# Mutating a minibinder against a phage tail protein

The surface that this 92-residue minibinder covered on its target, a phage tail protein, was built from helices and loops. It was rich in acidic side chains, with a few hydrophobic and basic ones among them.

Target sequence: MKVWARKGELITDLLFKHARQDSDPLEVEFYRLNPHVRGDIFTADTEVQLPELLTVEPTQSVTRSWD

Starting binder: GPEPVLAMTDEEFVALMRSKDTSAAGKYMTKEFFDQQSIEDLKLLIERAGARLKRFNRLVGNSEEEDTLMTRNRMRVFLRWAKRALEIKQNQ

The binder made most of its contacts through helix 6, with help from helices 3 and 4. Each mutant was made from the running best and compared with it. All structures and binding effects here were computed, so however believable, they are predictions and not measurements.

1. E66G+L69M changed two residues on binder helix 6: E66 had formed a salt bridge with target R20, and L69 had rested against target F16. The modelled interaction got weaker. M69 reached both target residues, but G66 made no lasting contact. Losing the charge pair, or putting flexible glycine in a helix, may have been the cost.

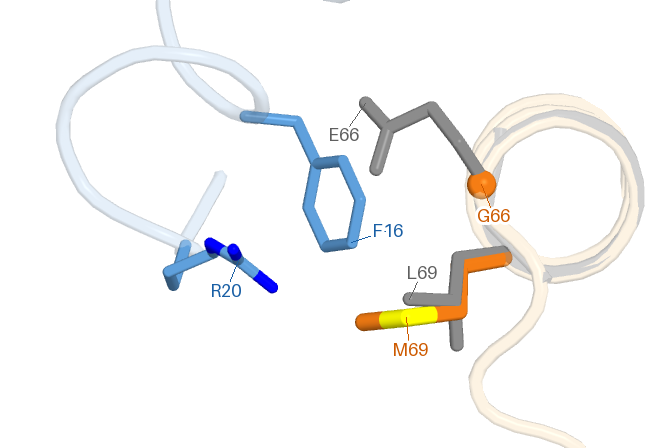
E66G+L69M near target F16 and R20, with the old binder overlaid on the new pose (old side chains gray, new ones orange, target residues blue). Dashes in these pictures mark polar contacts in a single prediction; a bond that most other predictions lack is treated as absent in the text.

2. In G26E+W81R, binder G26 had only grazed target I41, while W81 had lain against target T12, E27 and D40, hydrogen bonding to E27. This was a poorer predicted binder. E26 met I41 and R81 paired with E27 and D40, but binder R84 lost its salt bridges. The arginines may have competed, or the added glutamate may have suited the acidic surface poorly.

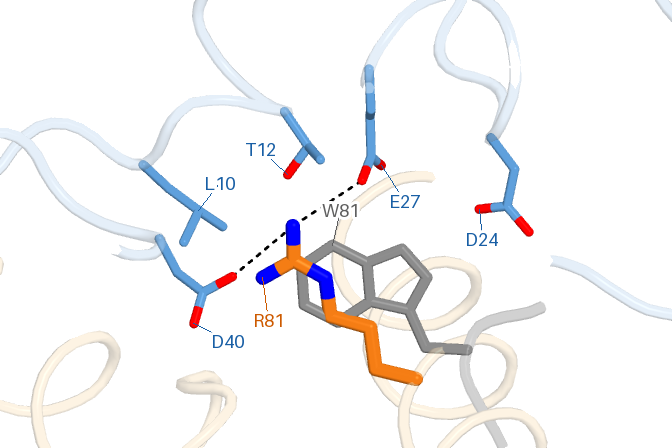
W81R with target L10, T12, D24, E27 and D40.

3. E66N+L69V again replaced the binder's partners for target R20 and F16. Predicted binding weakened greatly. The complex could not be modelled reliably, leaving no new contacts to interpret, though asparagine cannot form a salt bridge and both new residues favor helices less than the originals.

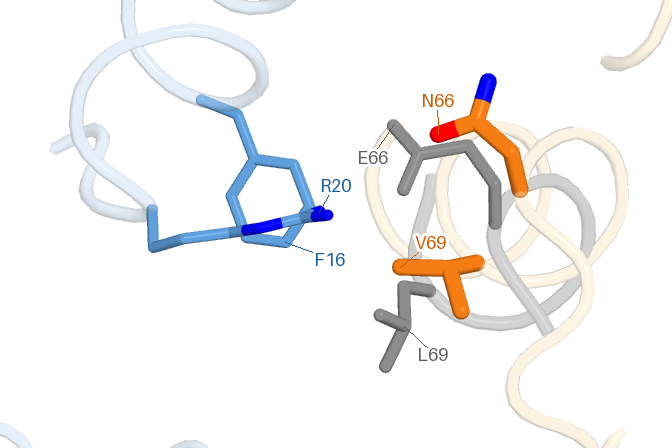
E66N+L69V with target F16 and R20.

4. N73L put a hydrophobic side chain where binder N73 had touched target F16. It was predicted to weaken binding. L73 kept F16 and reached target D22, but binder R74 and R80 lost their packing against target D13 and D22, respectively. Leucine probably fitted badly beside acids to which its side chain could offer no hydrogen bond.

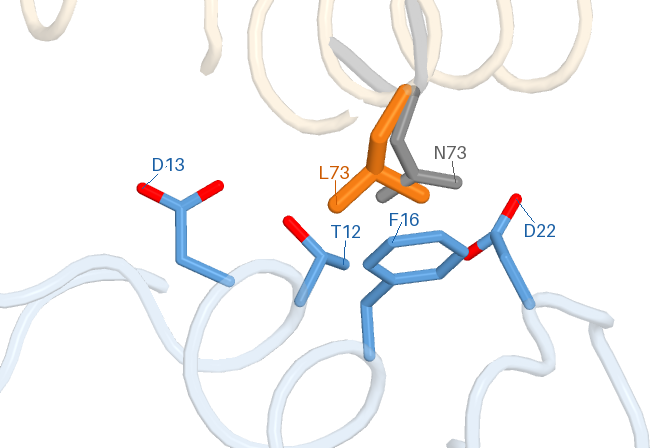
N73L near target T12, D13, F16 and D22, with the old binder overlaid on the new pose.

5. E87K reversed a charge on binder helix 6, at a residue with no stable target contact. Predicted binding was about the same, and the starting design remained the running best. K87 found no partner either, suggesting that positive charge adds little unless it reaches the target.

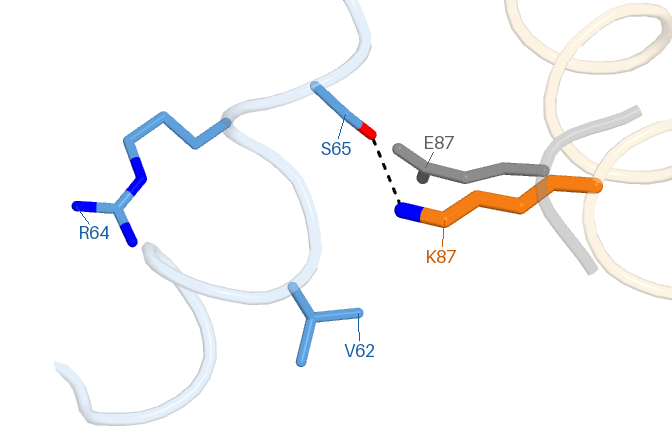
E87K with target V62, R64 and S65.

6. W81K+R84Y replaced the binder tryptophan beside target T12, E27 and D40, and the arginine paired with target D24 and E27. The modelled interaction hardly changed, and neither mutation was kept. K81 formed a salt bridge with E27, while Y84 only brushed D24. The new charge pair may have offset what was lost.

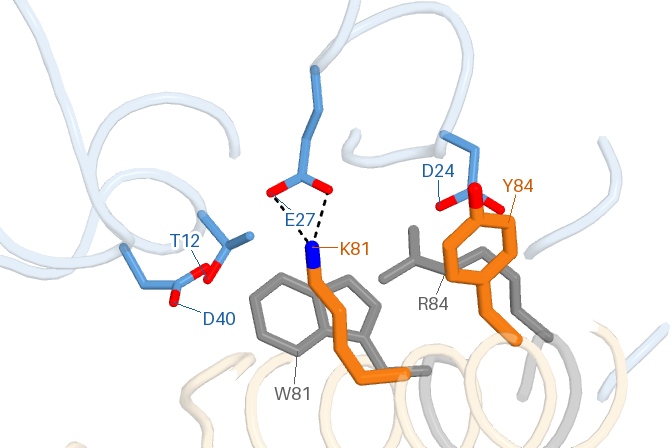
W81K+R84Y with target T12, D24, E27 and D40.

7. G26F+N73H changed the helix 3 glycine that had grazed target I41 and the helix 6 asparagine next to target F16. The modelled interaction got stronger, making this the running best. Binder F26 covered target L10 and I41. H73 nestled against target T12, D13 and F16, hydrogen bonding to D13, D22 and the T12 backbone, while binder R76 took over the D22 salt bridge from R80. Both hydrophobic cover and hydrogen bonding plausibly helped, but this mutant could not separate them.

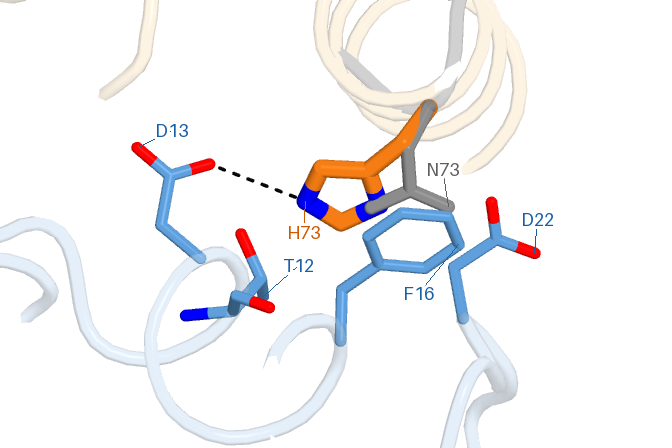
N73H with target T12, D13, F16 and D22.

8. W81Y exchanged the binder ring that had contacted target T12, E27 and D40 for a smaller one. The result was a better predicted binder and the new running best. Y81 lay against E27 and hydrogen bonded to it, and binder T30 now reached D40. Tyrosine may have preserved the polar contact while letting the neighboring loop settle closer.

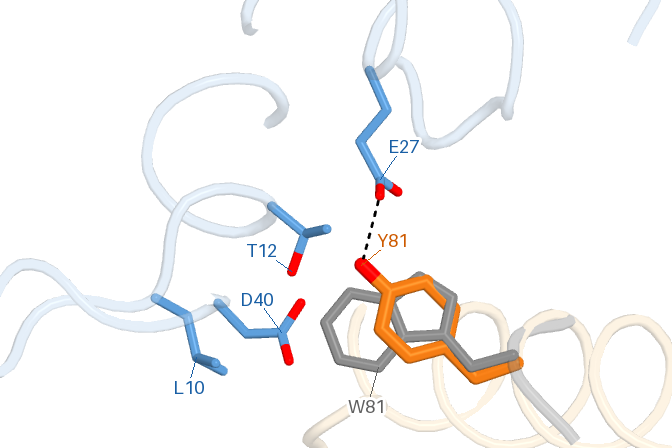
W81Y with target L10, T12, E27 and D40.

9. M29Y+H73Y altered binder M29, which had leaned on target L10, and H73, with its hydrogen bonds to target T12, D13 and D22. The modelled interaction became much weaker. Y29 still met L10, and Y73 touched target T12 and F16 but made none of those bonds. Their loss was a likely cause, although Y29 may have contributed.

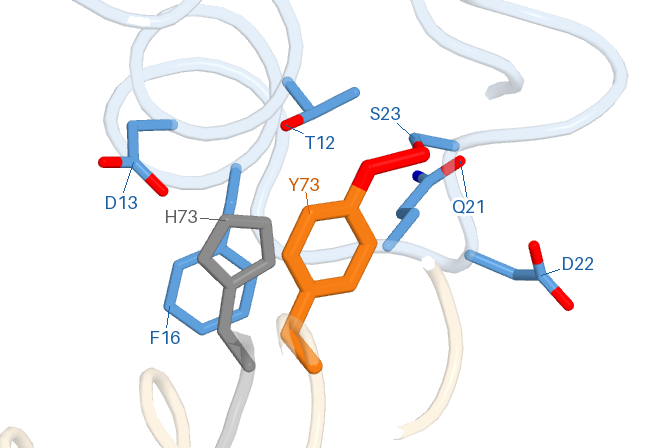
H73Y with target T12, D13, F16, Q21, D22 and S23.

10. F26A+Y81W shrank the binder side chain over target L10 and I41 and replaced the tyrosine bonded to target E27. The pair was predicted to weaken binding. A26 retained only I41, and W81 touched target T12 and D40 without bonding to E27. This fitted the earlier preference for tyrosine over tryptophan, though reduced cover of L10 could also have mattered.

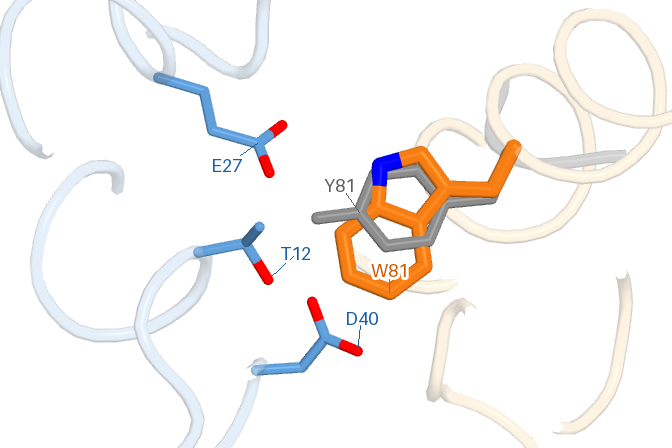
Y81W with target T12, E27 and D40.

11. F26G+Y81K removed the same two binder rings from target L10, I41 and E27. Predicted binding stayed roughly level, so the running best stood. G26 only skimmed L10 and I41, but K81 formed salt bridges with target E27 and D40. These may have compensated for the lost hydrophobic contact.

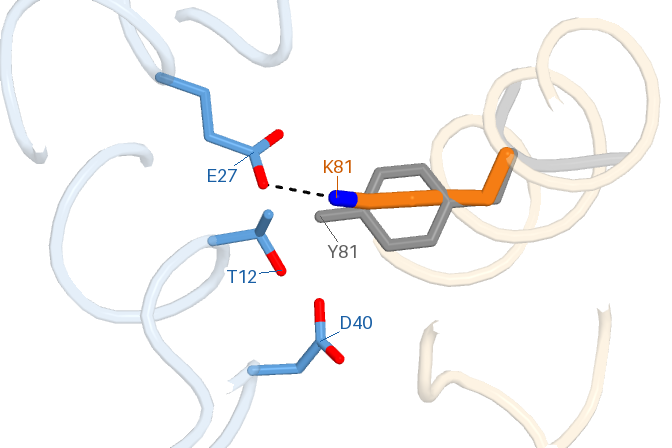
Y81K with target T12, E27 and D40.

12. D10F+R84K changed binder D10, on helix 2 and without a lasting target contact, and R84, which had paired with target D24 and E27. It was predicted to strengthen binding and became the running best. Neither F10 nor K84 engaged the target consistently, and some packing elsewhere disappeared. The contacts did not explain the gain or show which mutation produced it.

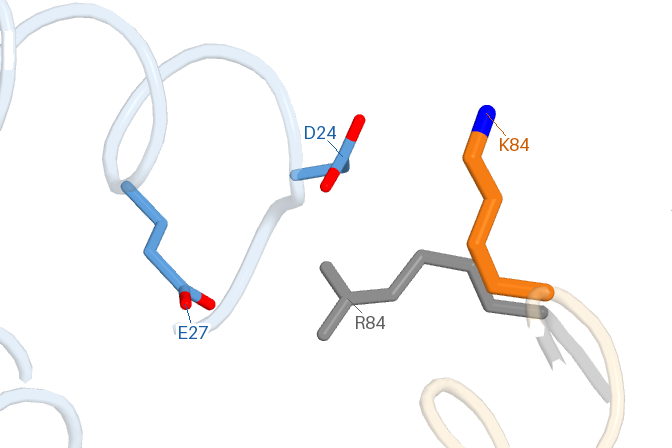
R84K with target D24 and E27.

13. M70W enlarged a binder residue that had spanned target D13, F16 and K17. This gave a poorer predicted binder. W70 lost K17, and nearby binder H73 lost both its hydrogen bond to the target T12 backbone and its packing against D13. The bulky ring probably nudged the histidine out of place.

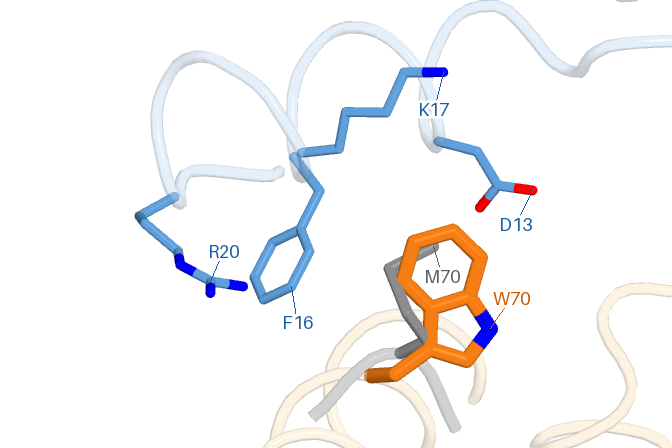
M70W with target D13, F16, K17 and R20.

14. F26G+H73N restored two starting residues, replacing the binder phenylalanine over target L10 and I41 and the histidine bonded to target T12, D13 and D22. Predicted binding was far weaker. G26 made only glancing contact. N73 touched target F16 and bonded to T12 but to neither acid, and binder R76 ceded D22 to R80. Since F26G had been tolerated in mutant 11, losing histidine looked the likelier cause, although Y81K may have masked a cost there.

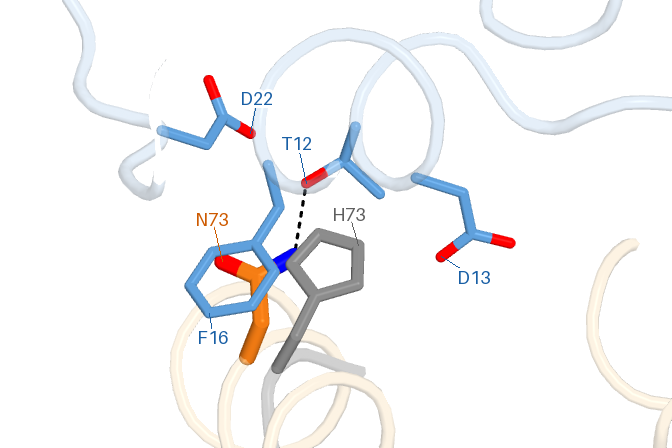
H73N with target T12, D13, F16 and D22.

15. R74H replaced the binder arginine that had formed a salt bridge with target D13. The modelled interaction was essentially unchanged, and the mutation was not kept. H74 hydrogen bonded to D13, so either kind of polar contact seemed adequate.

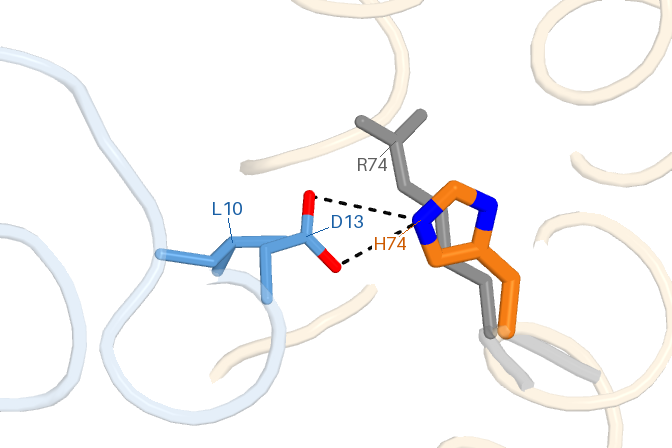
R74H with target L10 and D13.

16. K31N changed a lysine on binder helix 4 that had paired with target E27 and D40, hydrogen bonded to target Y31, and bonded to D40 through its backbone. Predicted binding barely moved, and K31 stayed. N31 held D40 through both backbone and side chain, which perhaps made the salt bridges dispensable.

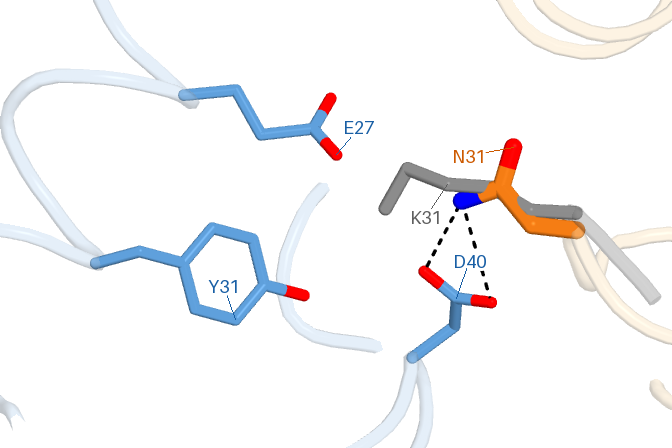
K31N with target E27, Y31 and D40.

17. E65D shortened a binder loop residue that had no persistent target contact. It was a comparable predicted binder and was not carried forward. D65 also stayed clear of the target and kept the same charge, probably leaving the interface undisturbed.

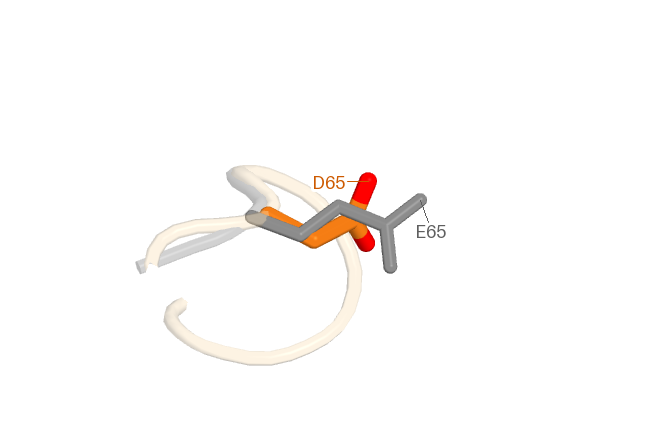
E65D, with the old binder overlaid on the new pose and no target residue near enough to draw.

The best design overall was mutant 12, which carried D10F+G26F+N73H+W81Y+R84K. It was a far better predicted binder than the start, and its interface was modelled with confidence.

Final binder: GPEPVLAMTFEEFVALMRSKDTSAAFKYMTKEFFDQQSIEDLKLLIERAGARLKRFNRLVGNSEEEDTLMTRHRMRVFLRYAKKALEIKQNQ

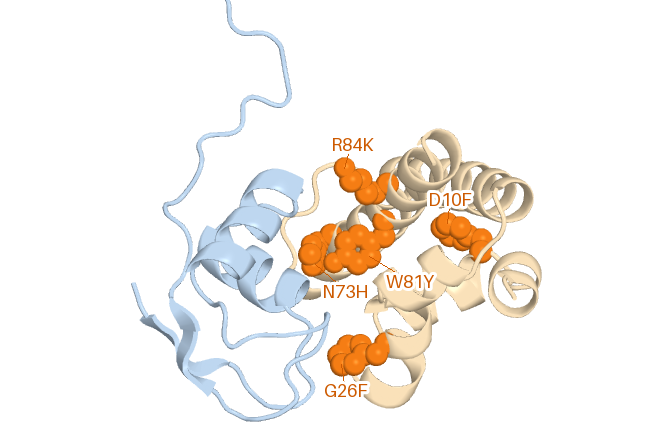
The final complex, with the target pale blue, the binder pale orange and side chains that differ from the start as orange spheres.

Against this target, the predictions favored a helix that supplied polar partners to the acidic surface. At its center they preferred histidine at binder position 73, bonded to target T12, D13 and D22, although that residue was only ever tested alongside a second mutation. Around it, binder R74, R76 and R80 paired with target D13, D22, D24 and E27. At binder position 81, tyrosine outdid tryptophan as a partner for target E27, and lysine was tolerated in double mutants. Hydrogen bonds could stand in for salt bridges at binder positions 31 and 74.

The favored design also covered the target's hydrophobic spots, with binder L69 and M70 on target F16 and binder F26 and M29 over the target's L10 and I41 patch, while binder E66 paired with target R20. The predictions argued against leucine at binder position 73 and tryptophan at 70. They also disfavored the double mutants that removed H73 or replaced E66 and L69 together.